Engineer: The target is a hemerythrin-like domain-containing protein from Alphaproteobacteria, possibly just one domain of it.

Target sequence: MMAISIQSKGFDMSNLTVSDVGVERFNKDHQRLLFYIEEFTRLSARFRLRTPFPDEWDQMDGIFVRLEKYTRVHFKEEEQAMAKRGYPTLPDHHAQHQQLINVLADLRLKVKRREFQAIGAVKSFLQEWITNHINHTDTQYGPYFKTETSRLSPQGRSESLSRFNRI

Starting nanobody, numbered sequentially along the chain: QVQLAETGGGLVQPGGARTLSCAASESVLPKYNVGWYRQAPGKPRELVAEISKRGFLYYGDSLKGRFTISRDNAANTVNLQMNNLAPEDTALYYCNALLIGLDDPREYWGQGTQVTVSS

Co-folded model of the target and the binder:
Amino acid sequence: MMAISIQSKGFDMSNLTVSDVGVERFNKDHQRLLFYIEEFTRLSARFRLRTPFPDEWDQMDGIFVRLEKYTRVHFKEEEQAMAKRGYPTLPDHHAQHQQLINVLADLRLKVKRREFQAIGAVKSFLQEWITNHINHTDTQYGPYFKTETSRLSPQGRSESLSRFNRI
Amino acid sequence: QVQLAETGGGLVQPGGARTLSCAASESVLPKYNVGWYRQAPGKPRELVAEISKRGFLYYGDSLKGRFTISRDNAANTVNLQMNNLAPEDTALYYCNALLIGLDDPREYWGQGTQVTVSS
Repeated sequence: MMAISIQSKGFDMSNLTVSDVGVERFNKDHQRLLFYIEEFTRLSARFRLRTPFPDEWDQMDGIFVRLEKYTRVHFKEEEQAMAKRGYPTLPDHHAQHQQLINVLADLRLKVKRREFQAIGAVKSFLQEWITNHINHTDTQYGPYFKTETSRLSPQGRSESLSRFNRI
Repeated sequence: QVQLAETGGGLVQPGGARTLSCAASESVLPKYNVGWYRQAPGKPRELVAEISKRGFLYYGDSLKGRFTISRDNAANTVNLQMNNLAPEDTALYYCNALLIGLDDPREYWGQGTQVTVSS
């Protein structure tokens, strides 16, 4: 089962971008999500050449654990902020968030089971769905946050990062 | 910044043996997956062998069991023992070190060492 062809769908991190959604704290969260996607992509790129070592399967699962926890906190905070501002289609936005979380959980389970063919599906899903959600759905909420552009937070920035570490 | 140095290349007769060694400028190789690659003129680079930080091994199918990769953590080196060398093994051999960390992935390449098997 060795020289299996790793289906290396070219996940080109040089082309991966996300739109400014009009809320700086959420822009920063989105950059962190992209960082986890990049980490998975760099680890999995070697699997065009060989199947994963057992500890690399564990490393992929670790990336998923961090990505899933970060995503849940981020989505919860987005939805709370959108609700506070009366965002009219919040239920539709929430449904997209739930779909993303459900797919992430399913893909993580495939990685924990060491299903080799899932690696390509993971790479495709992470790029297409998360970036498209940000670029096409999250950008719609920006106008509802305009009245907060004067809110500057020069200190306490590390608090956002710590909340992701404590889920 | 980690720098990798390959040694042990040179001219060898068919059927001969060579050991290549990859050393790092810092004592960090035990934390890395370390691989040997080779590239012959006009051919794509290929993965020859790799050893994970935990000792898992990979060998390219074309080697037919002639090569052995091993890690010496005390010396901070990773070695490639090559036996029964043939002209098709003539190539520039590179060391690669890959660290996949939680937030800080790093990859380094050496400059390469030439192995030439006379025909």

Analyst: Every structure and binding outcome here is a computer prediction, not a measurement.

Engineer: Suppose the binder's Leu102, in CDR3, changes to Asn. Would it become a poorer binder?

Analyst: No, it is predicted to be about as good as before. Leu102 rests against the target's Arg66, while the polar Asn only grazes Arg66 and Glu39. That leucine contact seems to contribute little. The starting sequence remains the working design.

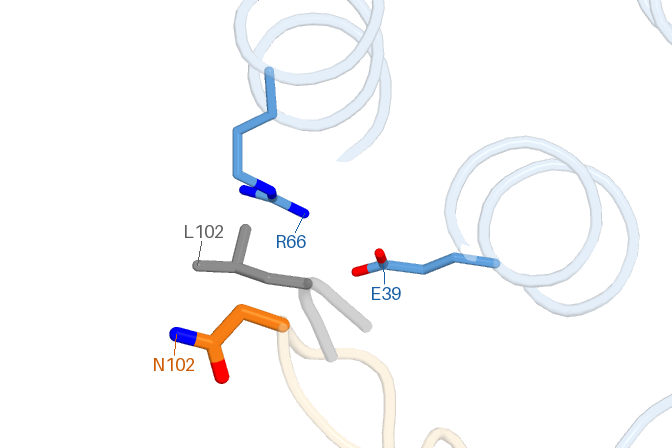
Leu102 to Asn near the target's Glu39 and Arg66, with the old side chain gray, the new one orange and target residues blue. These views use one predicted model apiece and draw its polar contacts as dashes; the discussion ignores those that don't recur across predictions.

Engineer: Should Leu98 to Tyr, also in CDR3, be avoided?

Analyst: No, it boosts predicted binding. Leu98 simply lies against the target's Arg46. Tyr keeps that packing and adds hydrogen bonds to the target's Arg46, Arg50 and Glu56, although the binder's Glu50 stops packing against Arg46. A ring tipped with a hydroxyl probably suits this charged patch, offering both a flat surface and a polar partner. Tyr98 joins the working design.

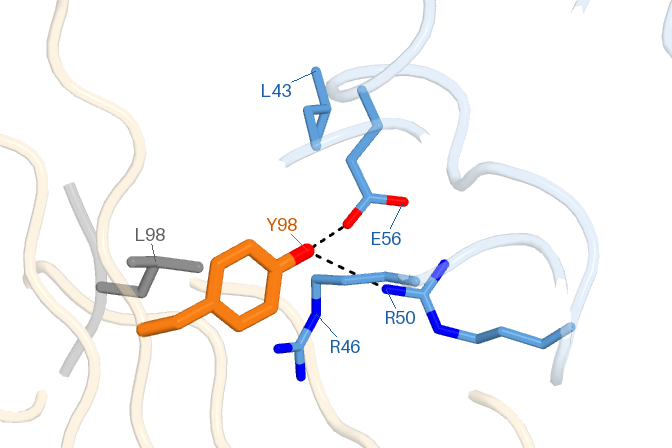
Leu98 to Tyr, with the target's Leu43, Arg46, Arg50 and Glu56.

Engineer: Are Asp103 to Arg and Pro105 to Val, together in CDR3, likely to strengthen binding?

Analyst: Yes, the prediction improves. Asp103 brushes the target's Arg32 and Phe35, and Arg103 brushes Phe35 and Arg42. Pro105 packs against the target's Phe35, Glu39 and Arg42, whereas Val keeps only Arg42.

The pose shifts, bringing the binder's Tyr37, Glu50 and Ile100 against the target's Leu49, Arg50 and Arg42, respectively. The binder's Glu50 loses its salt bridge to Arg46 but escapes the like charge of the target's Glu56, and the binder's Asn33 loses its hydrogen bond to Glu56. The gain may come from this resettling, and neither change can be credited alone. Both are carried forward.

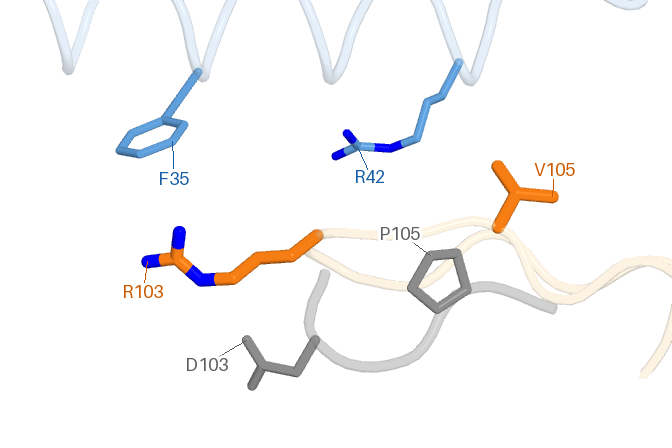
Asp103 to Arg and Pro105 to Val, with the target's Phe35 and Arg42.

Engineer: Predict the consequence of Phe56 to Arg, in CDR2, for target engagement.

Analyst: Probably weaker engagement. Phe56 sits against the target's Phe53, Pro54 and Asp55. With Arg, the binder is modelled in a different pose, where this residue meets the target's Phe35 instead. Losing the ring may remove an anchor for the original arrangement. Phe56 stays.

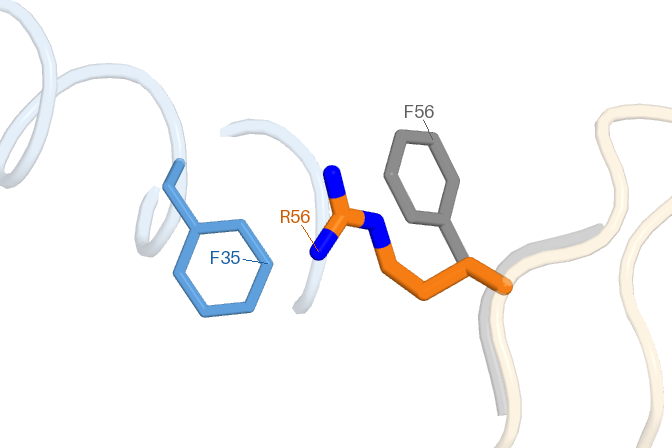
Phe56 to Arg, with the target's Phe35.

Engineer: Does the Phe56 to Met variant retain less affinity than the working design?

Analyst: Yes, far less is predicted. No reliable bound arrangement emerges, so there are no new contacts to describe. Met is hydrophobic but flexible, and presumably cannot replace a flat ring against the target's Phe53 and Pro54. The change is dropped.

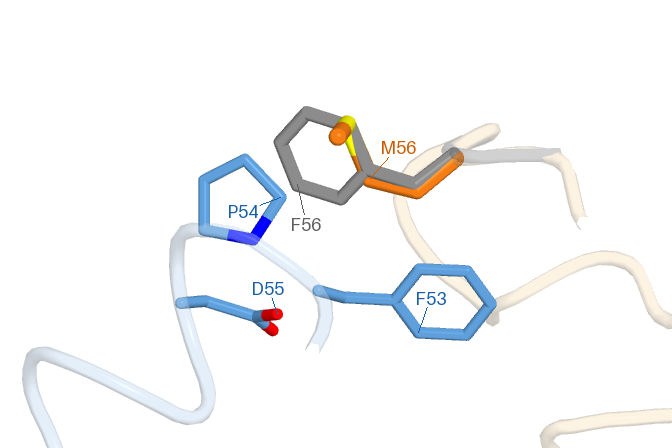
Phe56 to Met laid onto the earlier design's pose, with the target's Phe53, Pro54 and Asp55.

Engineer: Suppose Val105 becomes Ala. Would that make a poorer binder?

Analyst: No, the computed outcome is about the same. Val packs against the target's Arg42, and the shorter Ala hardly reaches it, suggesting that this contact carries little weight. The working design keeps Val105.

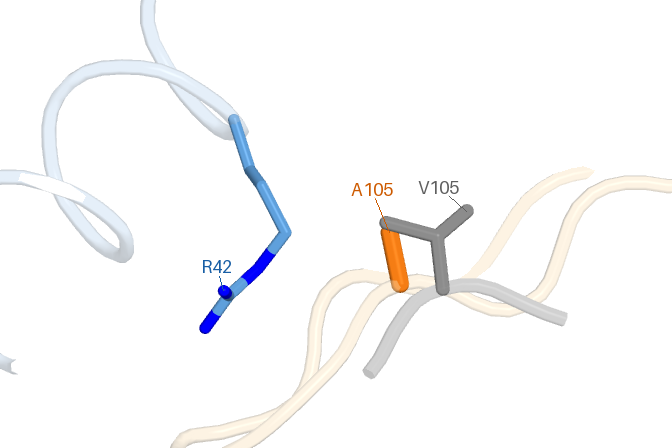
Val105 to Ala, with the target's Arg42.

Engineer: Should Phe56 to Leu be avoided?

Analyst: Yes, predicted binding drops sharply, and the binder has no convincing placement. Leu is greasy but branched rather than flat. With Arg, Met and Leu all falling short, the target's Phe53, Pro54 and Asp55 patch appears to need the aromatic shape. Phe56 is retained.

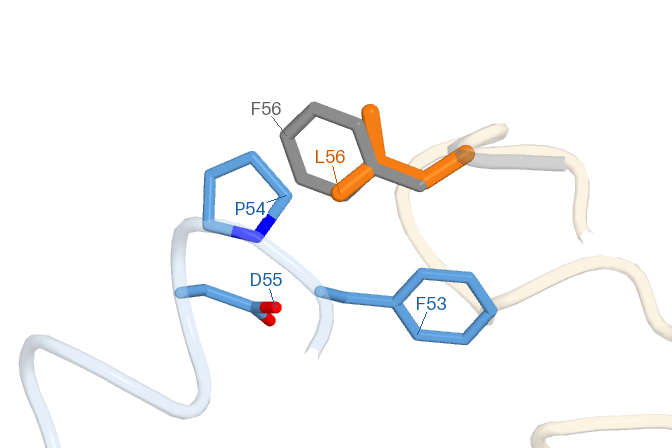
Phe56 to Leu laid onto the earlier design's pose, with the target's Phe53, Pro54 and Asp55.

Engineer: Are Ser52 to Leu in CDR2 and Leu102 to Arg in CDR3 likely to strengthen binding?

Analyst: No, together they probably weaken it. In the working design, Ser52 nestles against the target's Phe53, and the backbone of Leu102 hydrogen-bonds to the target's Arg42. The variant takes a different pose, with Leu52 against Arg42 and Arg102 finding no consistent partner. Crowding at position 52 or added charge near the target's arginines could be responsible, but the effects cannot be separated. Neither is kept.

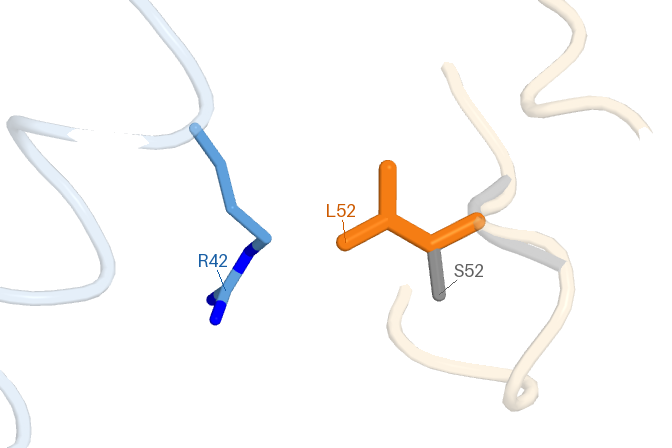
Ser52 to Leu, from the paired change, with the target's Arg42.

Engineer: What does Tyr98 to Glu do to target engagement?

Analyst: Engagement is expected to be much weaker. Tyr98 currently lies against the target's Arg46 and hydrogen-bonds to Arg50, while the Glu variant yields no dependable pose. An acid might seem suited to those arginines, but it lacks the ring's reach and surface, and the target's Glu56 may repel it. Tyr98 stays.

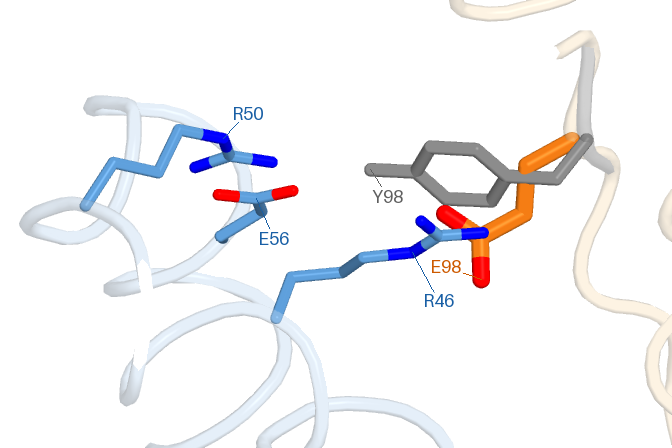
Tyr98 to Glu laid onto the earlier design's pose, with the target's Arg46, Arg50 and Glu56.

Engineer: Does a variant with Tyr98 to Leu and Val105 to Glu retain less affinity than the working design?

Analyst: Yes, much less by prediction. Leu98 still packs against the target's Arg46 but cannot hydrogen-bond to Arg50, and Glu105 only skims the Arg42 that Val rests on. As the pose shifts, the binder's Ile100 gains contact with Arg46, but its Tyr37 and Asn96 lose their hydrogen bonds to that arginine. Tyr37 also leaves the target's Leu49. The thinner polar network may explain the decline, though this pair cannot show which change drives it. Both are discarded.

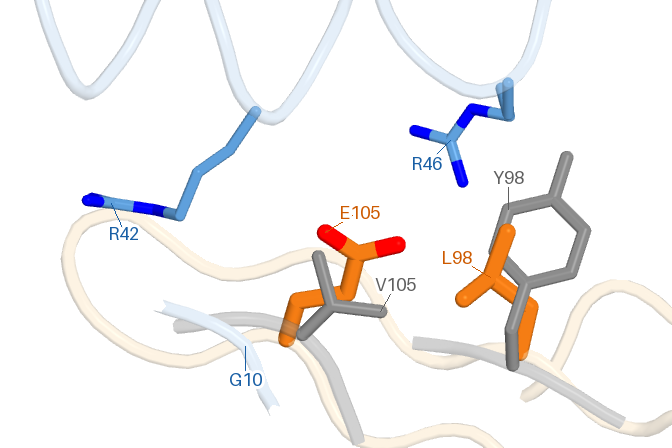
Tyr98 to Leu and Val105 to Glu, with the target's Arg42 and Arg46.

Engineer: Suppose Leu102 becomes Phe. Would the binder be poorer?

Analyst: No, it is predicted to be better. Leu102 offers a backbone hydrogen bond to the target's Arg42. Phe102 instead bonds through its backbone to Glu39 and packs against Arg32, Phe35 and Tyr36 on the target's helix. The ring plausibly takes advantage of an aromatic patch that Leu leaves unused.

The pose shifts too. The binder's Asn33 and Tyr98 regain hydrogen bonds to the target's Glu56, although the binder's Glu50 again approaches that like charge and its Tyr37 leaves the target's Leu49. Phe102 enters the working design.

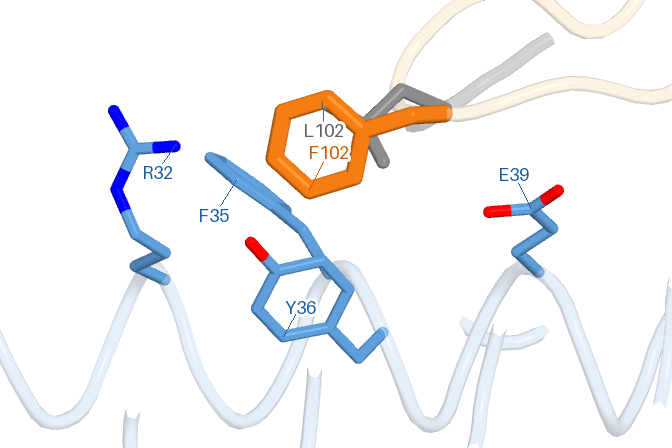
Leu102 to Phe, with the target's Arg32, Phe35, Tyr36 and Glu39.

Engineer: Should Gly101 to Leu, next door in CDR3, be avoided?

Analyst: Yes, modelled binding falls steeply. Gly101 lightly touches the target's Glu39 and Gln59, and Leu merely brushes Glu39. The binder's Tyr37 regains the target's Leu49, but its Ile100 loses packing against both Arg42 and Arg46. Glycine's small size or backbone freedom may let the loop seat its neighbor. Gly101 stays.

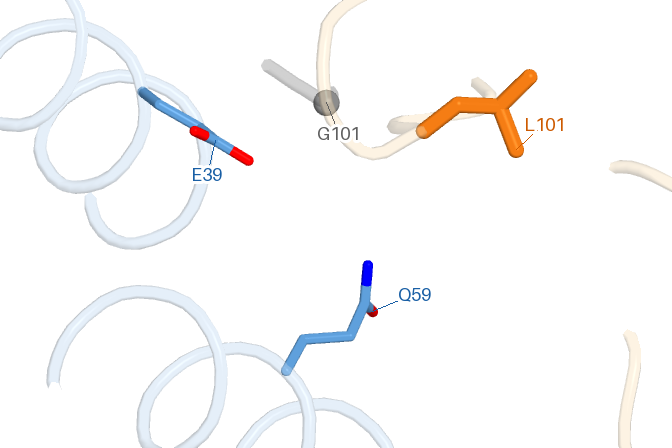
Gly101 to Leu, with the target's Glu39 and Gln59.

Engineer: Is Tyr98 to Leu, on its own, likely to strengthen binding?

Analyst: No, it probably weakens it greatly, and no credible pose is found. The change removes the ring lying on the target's Arg46 and the hydrogen bonds to Arg50 and Glu56. Leu does allow a pose in the starting design, but every comparison at this position favors Tyr, which is retained.

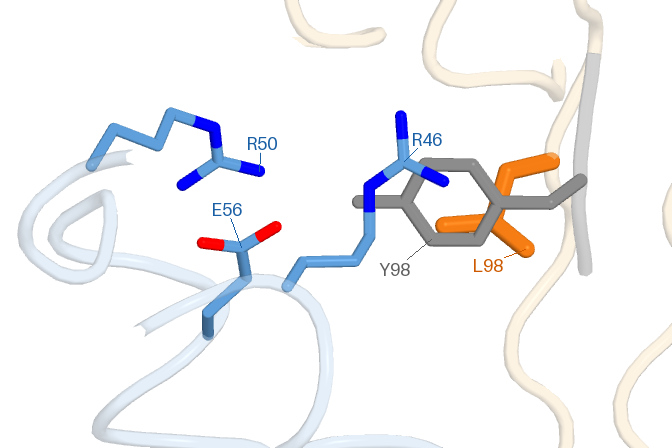
Tyr98 to Leu, with the target's Arg46, Arg50 and Glu56.

Engineer: Predict the consequence of Ile100 to Leu, in CDR3.

Analyst: Probably far weaker engagement. Ile100 packs against the target's Arg42, Leu43 and Arg46. Leu keeps the first two, along with the backbone hydrogen bond to the target's Gln59, but misses Arg46. The pose shifts, and the binder's Phe102 trades the target's Tyr36 for Arg66. Where the side chain branches may matter, though these modest contact differences do not fully explain so large a drop. Ile100 stays.

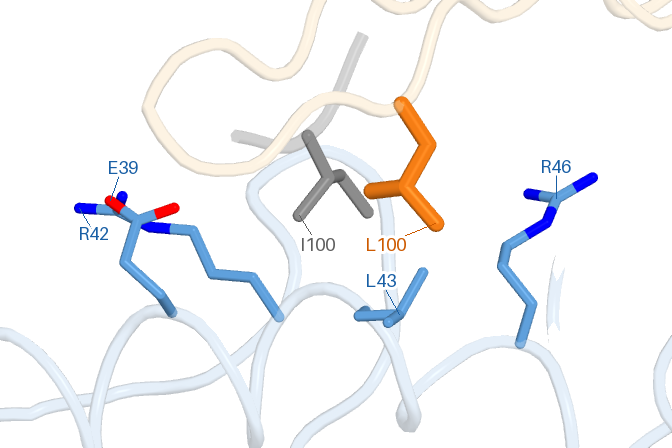
Ile100 to Leu, with the target's Glu39, Arg42, Leu43 and Arg46.

Engineer: With Tyr58 to Phe in CDR2 and Glu107 to Tyr in CDR3, does the binder retain less affinity?

Analyst: Yes, far less is expected, with no trustworthy pose. Tyr58 hydrogen-bonds to the backbone of the target's Leu49 and packs against Arg50 and Phe53, while Glu107 forms a salt bridge with the target's Arg46. The changes remove both the hydroxyl and the negative charge, and either loss or both could be the cause. Neither is carried forward.

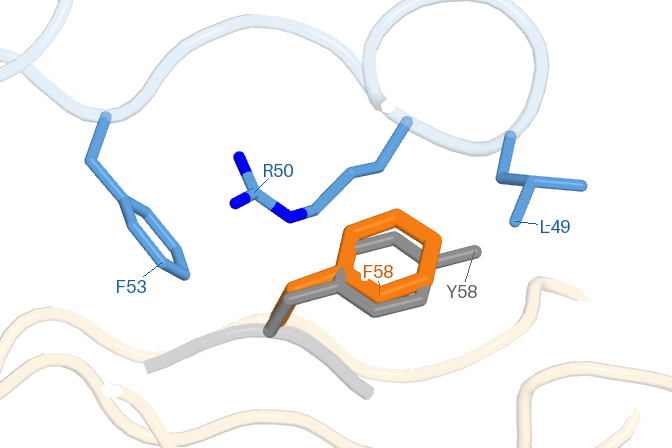
Tyr58 to Phe, from the paired change, with the target's Leu49, Arg50 and Phe53.

Engineer: Which candidate is best overall?

Analyst: The one combining Leu98 to Tyr, Leu102 to Phe, Asp103 to Arg and Pro105 to Val. It is predicted to bind far better than the start, with moderate confidence in its modelled interface.

Final sequence: QVQLAETGGGLVQPGGARTLSCAASESVLPKYNVGWYRQAPGKPRELVAEISKRGFLYYGDSLKGRFTISRDNAANTVNLQMNNLAPEDTALYYCNAYLIGFRDVREYWGQGTQVTVSS

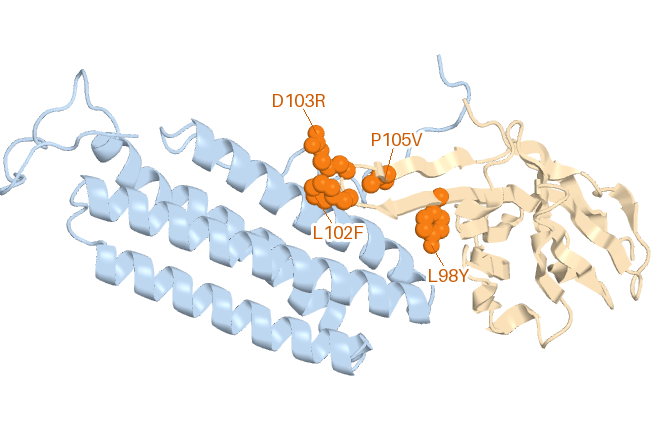
The whole final complex, with the target pale blue, the binder pale orange and side chains that differ from the start as orange spheres.

Engineer: What does this target want from a binder?

Analyst: The predictions favor aromatic rings at three binder positions: Phe56 against the target's Phe53 and Pro54, Phe102 against its Arg32, Phe35 and Tyr36, and Tyr98 packing on Arg46 while hydrogen-bonding to Arg50 and Glu56. They also favor Ile100 against the target's Arg42, Leu43 and Arg46, with Gly101 beside it.

The target's Arg46 is a hub, held as well by the binder's Tyr37, Asn96 and Glu107. Keeping Glu107, Tyr58 and a small Ser52 looks prudent, though each is changed only in a pair. Arg103 and Val105 are supported only together, and position 105 tolerates Ala.

The predictions argue against nonaromatic replacements at 56, Leu or Glu at 98, bulk at 101, and treating Leu as interchangeable with Ile at 100.